# A minibinder for a Sphaerotilaceae winged helix-turn-helix protein

Our target was a winged helix-turn-helix domain-containing protein from Sphaerotilaceae.

Target sequence: MHQEKRTTPEKEAALKALRNEFIGTDAGTQGQRALAALRLFPLTTFELSRCLDVYHPPARIKELRQAGHNIVTLRETVTTEAGVKHSLGKYVLLREAGEERAA

Starting binder: SSNEIEITFDFDDKGNLIRVTVDYPDKTEDYDFEGLSKEEAKKIVKKIVKKALKYVGDLIIEFKGDGEETKEWRDLVIEVL

This is the structural model for those sequences.
Amino acid sequence: MHQEKRTTPEKEAALKALRNEFIGTDAGTQGQRALAALRLFPLTTFELSRCLDVYHPPARIKELRQAGHNIVTLRETVTTEAGVKHSLGKYVLLREAGEERAA
Amino acid sequence: SSNEIEITFDFDDKGNLIRVTVDYPDKTEDYDFEGLSKEEAKKIVKKIVKKALKYVGDLIIEFKGDGEETKEWRDLVIEVL
């Protein structure tokens, strides 16, 4: 009974609530939604677009990295029932900007 | 910045981990997992990821396999992060 890539109802509700907290279509606001959600969960590219209205996730993640946030990208291959292979991205926030790190 | 580390996990057709490659900006490390128990492989994978996390720069992790067998490894890596 394994469900690949499924967003739980609880995660989906939390993401949609964040969407309602940060209303706007500009890149800055999309970035605010992405950062707020990454504090709570790792996020797939799909979740960013469908639940948070972040339609260019790599660009928004790059901007967050440039602001100093340490974000890891995970990539995997997913095969559809039609046999088509797709690359799926997932993002994990390690440390926010302004937090001290060893160097 | 141009400093990226890429970790690549390769799997056989049965979903067993067979190789991990770590591409640093100036070198590449290869780890062979054939013949290792899953417990041994997990210990090594944790060490690989922890070592990469000490590096300043972007970390990209790619799982070159599909299906539910890679999920166990994806979850392990996220747990380490």
């Amino acid at each position: 009974m394994h469900q690949e890539k499924r967003t739980t109802p609880e995660k989906e509700a939390a993401l949609k609530a964040l969407r309602n907290e940060f209303i706007g279509t500009d890149a800055g606001t999309q970035g605010q939604r992405a950062l707020a959600a990454l504090r709570l969960f790792p996020l797939t590219t799909f979740e960013l677009s469908r639940c948070l209205d972040v339609y260019h996730p790599p660009a928004r993640i790059k901007e967050l990295r440039q602001a100093g946030h340490n974000i890891v990208t995970l990539r995997e291959t997913v095969t559809t029932e039609a046999g088509v292979k797709h690359s799926l991205g997932k993002y994990v926030l390690l440390r926010e900007a302004g937090e001290e790190r060893a160097a | 910045s141009s400093n990226e580390i890429e970790i690549t996990f390769d799997f056989d057709d049965k979903g067993n981990l067979i190789r991990v490659t770590v591409d640093y900006p100036d070198k590449t490390e290869d780890y062979d997992f054939e013949g290792l128990s899953k417990e041994e492989a997990k210990k090594i994978v944790k060490k690989i990821v922890k070592k990469a996390l000490k590096y300043v720069g972007d970390l990209i992790i790619e799982f070159k396999g599909d299906g539910e067998e890679t999920k166990e490894w994806r979850d392990l890596v996220i747990e380490v992060l």

All the structures and binding effects here were computed rather than measured, and only experiments could confirm them.

## The fourth strand and the C-terminus

We began with methionine in place of Glu62 and isoleucine in place of Phe63, in the binder's fourth strand. Glu62 had rested against the target's Arg75, while Phe63 touched its Leu74 and made a backbone hydrogen bond with Arg75. The predicted verdict was detrimental, so the starting design remained our reference, the best so far. The mutant could not be docked reliably, leaving the cause open.

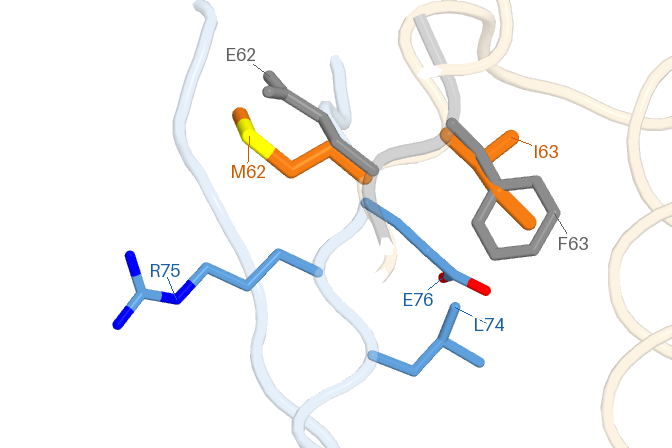
Isoleucine for Phe63 and methionine for Glu62 by the target's Leu74, Arg75 and Glu76, with old side chains gray, new ones orange and target residues blue. Only one of the repeated predictions is pictured each time, with dashes for its possible hydrogen bonds; some don't hold up in repeat predictions, and the text doesn't count them.

Next came threonine in place of Phe63 and isoleucine in place of Leu81, the terminal residue, which lay on the target's Val72, Val92 and Leu94. The pair seemed unfavorable to predicted binding, and again no trustworthy complex emerged. Either branched side chain may have fitted its greasy surface poorly.

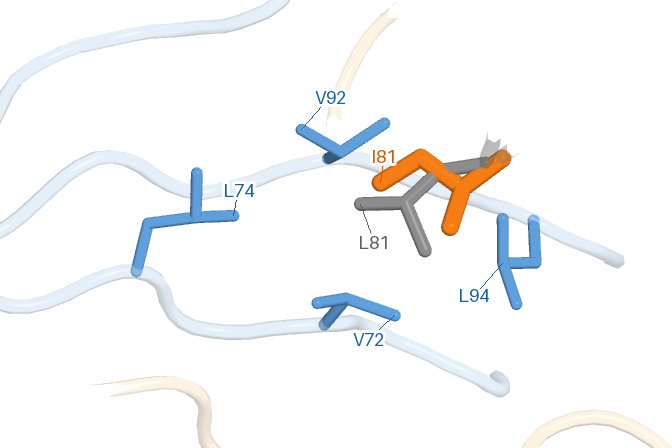
Isoleucine for Leu81 by the target's Val72, Leu74, Val92 and Leu94.

Then we tried glutamine in place of Glu68, a loop residue without a stable partner, and lysine in place of Ile78, which reached from the second helix to the target's Leu74 and Lys90. With both, affinity was expected to fall. The binder's placement was uncertain, but a positive charge beside a leucine and another lysine would plausibly be unwelcome.

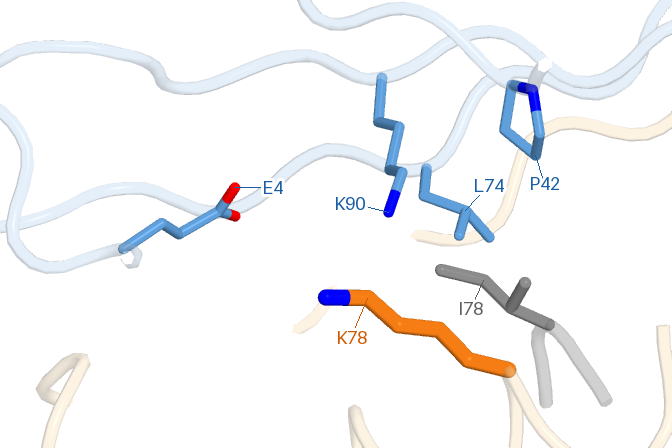
Lysine for Ile78 by the target's Glu4, Pro42, Leu74 and Lys90.

Another mutant had tryptophan in place of Glu62, beside the target's Arg75, and tyrosine in place of Leu81, on the valine and leucine patch. Its complex was predicted to be less tight than the reference's. Either ring might have been too bulky, though there was no dependable structure to consult.

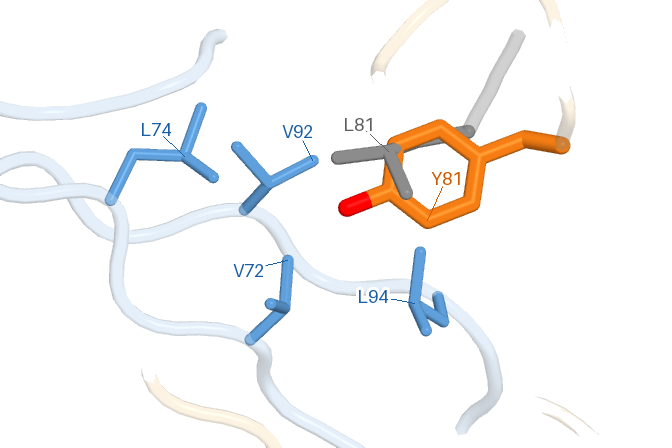
Tyrosine for Leu81 by the target's Val72, Leu74, Val92 and Leu94.

## The second helix and its approach

Now consider valine in place of Arg74, a helix residue that had lain against the target's Glu76 and formed a salt bridge with it. Predicted affinity improved, and this became the reference. Valine only grazed the target's Leu74 and Glu76, but the binder's Asp58 now leaned on Arg65, and its Asp66 on Thr77. Perhaps removing a long side chain let the surfaces settle together, which was worth more than the salt bridge.

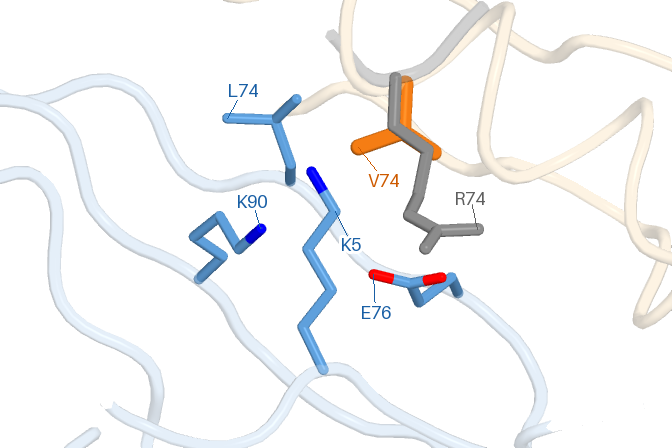
Valine for Arg74 by the target's Lys5, Leu74, Glu76 and Lys90.

We then evaluated threonine in place of Ile60, a strand residue touching the target's Thr73, with glutamate in place of Asp66, a loop residue touching its Thr77 and hydrogen-bonding to Thr79. The computed verdict was inconsequential, and the reference stayed. Both new residues kept the old contacts, probably because each resembled its predecessor in shape or charge.

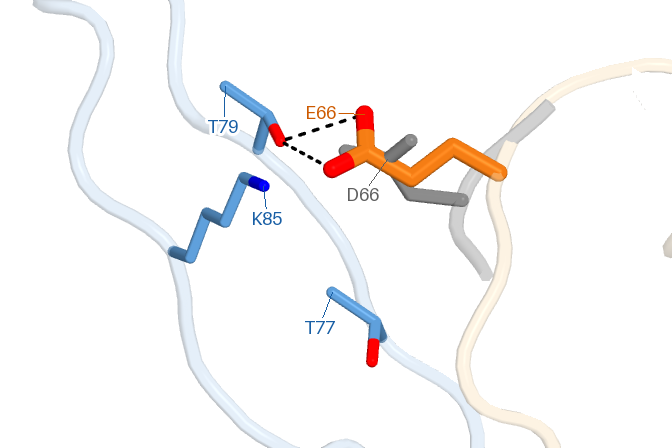
Glutamate for Asp66 by the target's Thr77, Thr79 and Lys85.

What about leucine in place of Gly65, which brushed the target's Thr77 from the end of the strand? It appeared unfavorable to modelled binding. Leucine made no closer contact, and although the binder's Phe63 gained a backbone hydrogen bond with Thr77, Asp66 lost its bond to Thr79. The turn may need glycine's smallness or flexibility.

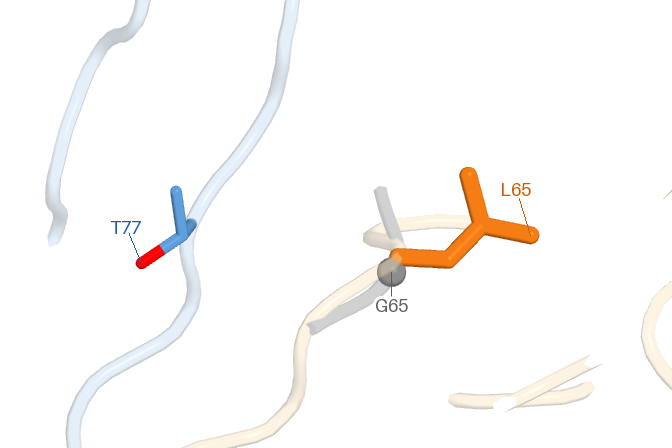
Leucine for Gly65 by the target's Thr77.

We also tried glutamate in place of Asp66 alone, facing the target's Thr77 and Thr79. Affinity was expected to hold steady, so we kept aspartate. Both contacts survived, suggesting that the loop had room for either acid.

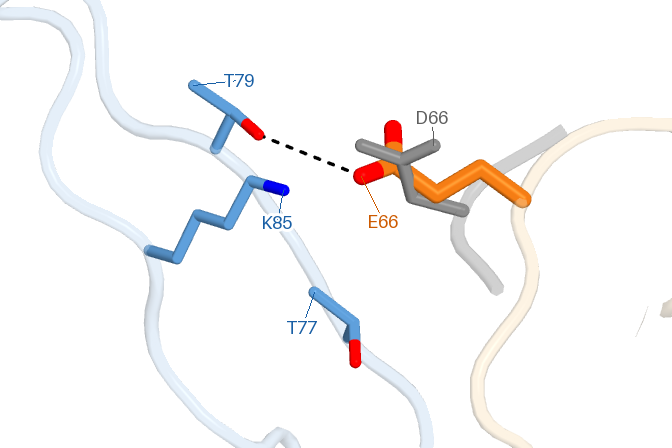
Glutamate for Asp66 by the target's Thr77, Thr79 and Lys85.

Next were aspartate in place of Glu62, by now only skimming the target's Arg75, and lysine in place of Asp75, a helix residue salt-bridged to its Lys5. This complex was predicted to be about as tight as the reference's and was not adopted. Asp62 and the Phe63 backbone gained hydrogen bonds to the target's Thr77, while the salt bridge vanished and Ile78 left the target's Lys90. Gains and losses may have cancelled.

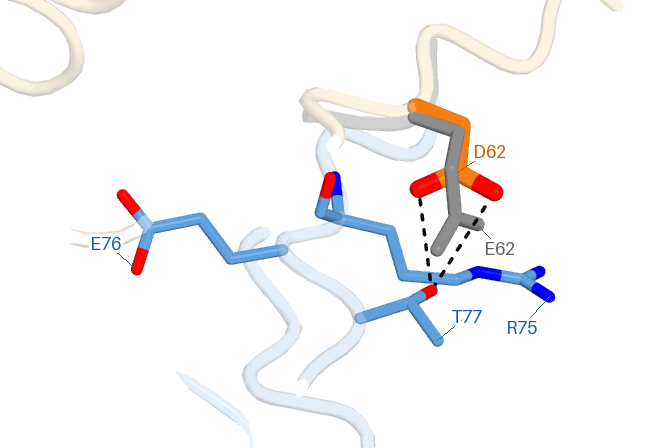
Aspartate for Glu62 by the target's Arg75, Glu76 and Thr77.

## The first helix and the interface edges

In the first helix we put arginine in place of Lys54, which had no lasting contact with the target. Predicted affinity was essentially unchanged, and lysine stayed. Arginine found no partner either and preserved the charge, so presumably little had changed for the target.

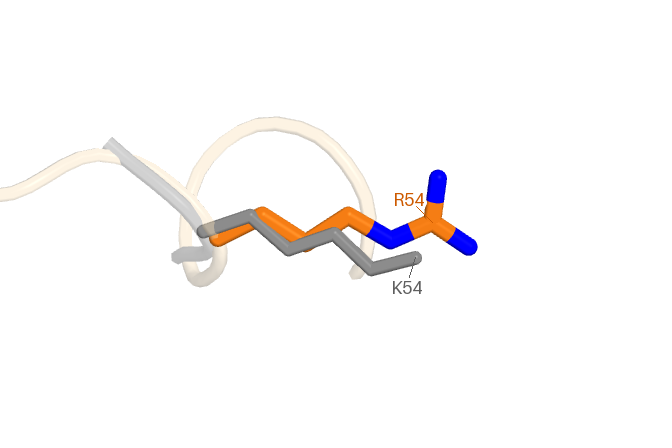
Arginine for Lys54, with no target residue near enough to draw.

We then assessed isoleucine in place of Asp58, which rested on and salt-bridged the target's Arg65, with isoleucine in place of Val74, near its Leu74 and Glu76. The predicted verdict was beneficial, giving us a new reference. Ile58 lay against Arg65, Ile74 met Glu76, and the binder's Leu53 gained a backbone hydrogen bond to the target's Arg101. Charged side chains have greasy stems, and covering these may have helped, though neither substitution was tested alone.

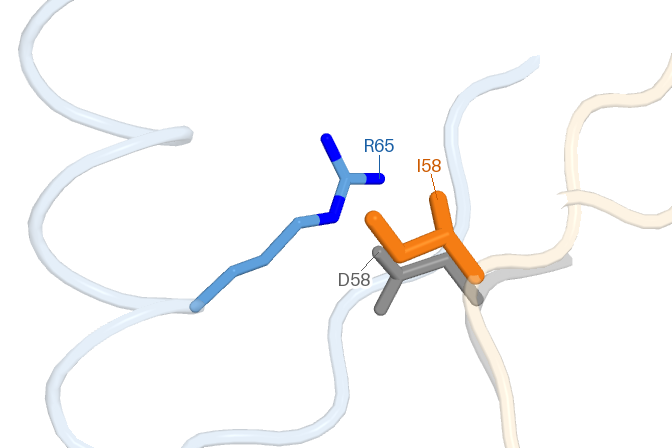
Isoleucine for Asp58 by the target's Arg65.

The following mutant carried valine in place of Leu59 and threonine in place of Ile60. Leu59 had covered the target's Val72 and paired with the backbone of its Thr73, which Ile60 also touched. Together the substitutions seemed unfavorable to computed binding. Those contacts all persisted, and Thr60 also reached the target's Arg75, so the contacts gave no explanation. Since Thr60 had been tolerated earlier, the shorter valine was the likelier cause.

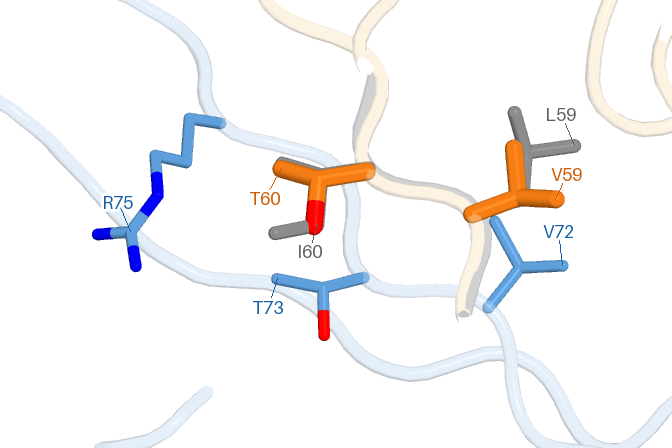
Valine for Leu59 and threonine for Ile60 by the target's Val72, Thr73 and Arg75.

Then came valine in place of Leu53, glutamate in place of Asp66 and valine in place of Ile74, whose old partners on the target were Arg101, Thr79 and Glu76, respectively. With all three, affinity was expected to rise, and this became the reference. Val53 traded the Arg101 bond for contact with the target's Leu94, Glu66 added Val78 while holding Thr79, and Val74 stayed on Glu76. Extra nonpolar contact may have helped, but no single substitution could be credited.

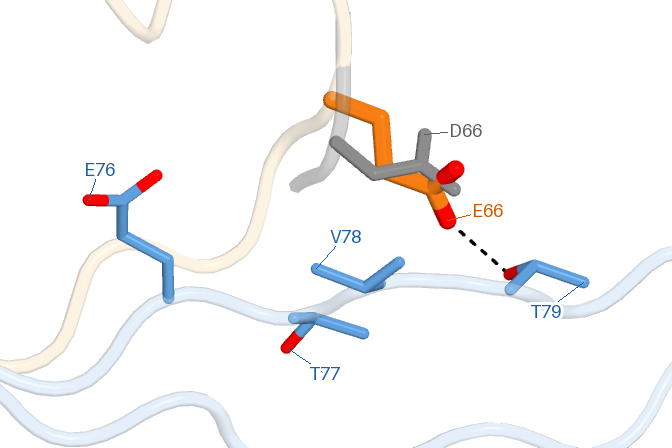
Glutamate for Asp66 by the target's Glu76, Thr77, Val78 and Thr79.

We next combined arginine in place of Asp26, in a loop, with arginine in place of Lys54; neither original residue steadily touched the target. The complex was predicted to be tighter than the reference's, and both were carried forward. Neither arginine found a stable partner, so contacts did not explain the gain. Arg54 alone had been neutral in an earlier design, hinting at an indirect effect of Arg26.

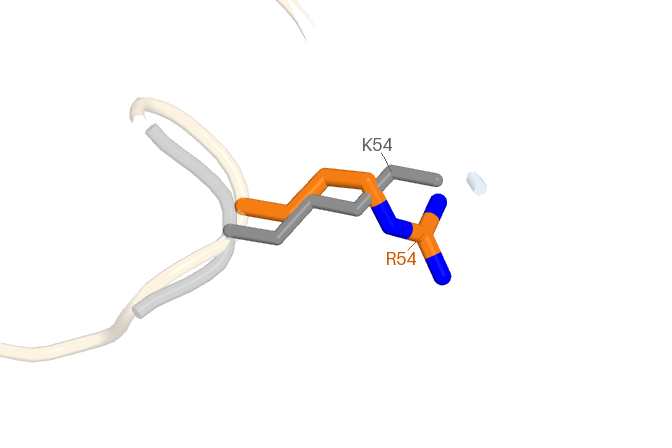
Arginine for Lys54, with no target residue within drawing range.

## Along the paired strands

Here we had threonine in place of Ile60, which now just grazed the target's Thr73 and Arg75, and tyrosine in place of Glu66, which touched its Val78 and Thr79 and bonded to the Thr79 backbone. Predicted affinity improved, and the mutant became the reference. Thr60 sat on Thr73, and Tyr66 lay on Thr79 without the hydrogen bond. The binder's Ile61 and Phe63 gained the target's Leu74 and Glu76, respectively, and Gly65 paired with the Thr77 backbone. The two substitutions may have seated the strand more fully.

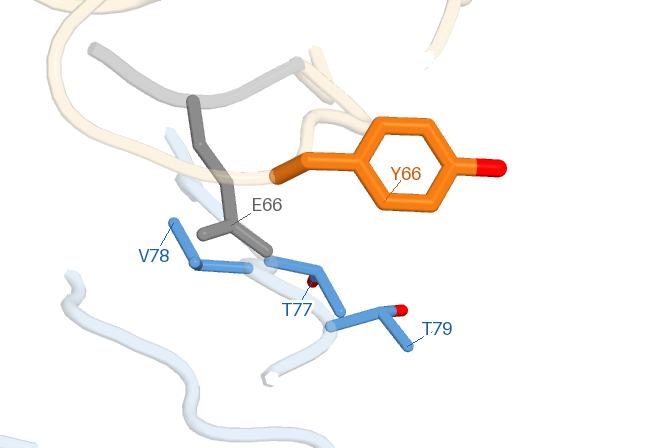
Tyrosine for Glu66 by the target's Thr77, Val78 and Thr79.

We also evaluated tyrosine in place of Leu59, on the target's Val72 and Thr73, with lysine in place of Glu62, by now hydrogen-bonded to its Thr77. The computed verdict was strongly detrimental. Tyr59 kept leucine's contacts, but Lys62 lost the bond and hardly reached the target's Arg75. Repulsion from that arginine, crowding by the ring, or both could have been responsible.

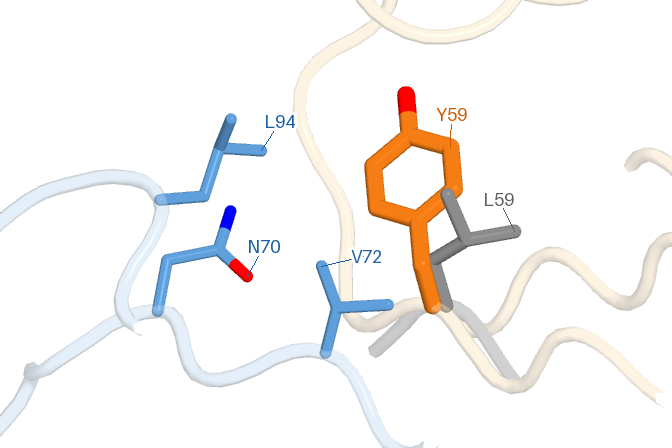
Tyrosine for Leu59 by the target's Asn70, Val72 and Leu94.

## The whole interface

The best design was the mutant that introduced Thr60 and Tyr66, also carrying Arg26, Val53, Arg54, Ile58 and Val74. It was predicted to bind far better than the start, with a confidently modelled interface.

Final binder: SSNEIEITFDFDDKGNLIRVTVDYPRKTEDYDFEGLSKEEAKKIVKKIVKKAVRYVGILTIEFKGYGEETKEWVDLVIEVL

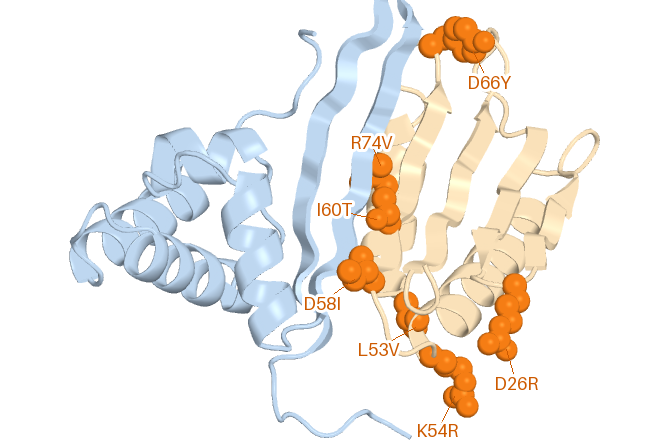
The final complex, with the target pale blue, the binder pale orange and side chains changed from the start as orange spheres.

So what did this target want? The predictions favored a strand that paired Leu59, Ile61, Phe63 and Gly65 with the target's backbone from Thr73 to Thr79. Nonpolar side chains at binder positions 53, 59, 61, 63, 78 and 81 covered the target's patch of Pro42, Val72, Leu74, Val92 and Leu94. The favored designs also had an acid at 62 near the target's Thr77, isoleucine at 58 against its Arg65, tyrosine at 66 on its Thr79, and a compact nonpolar residue at 74 beside its Glu76, which the binder's Thr70 and Lys71 engaged through polar contacts.

The predictions argued against leucine at 65 and a return to arginine at 74. More tentatively, because these substitutions came in pairs, they discouraged lysine or large nonpolar residues at 62, lysine at 78, and replacing Leu59, Phe63 or Leu81.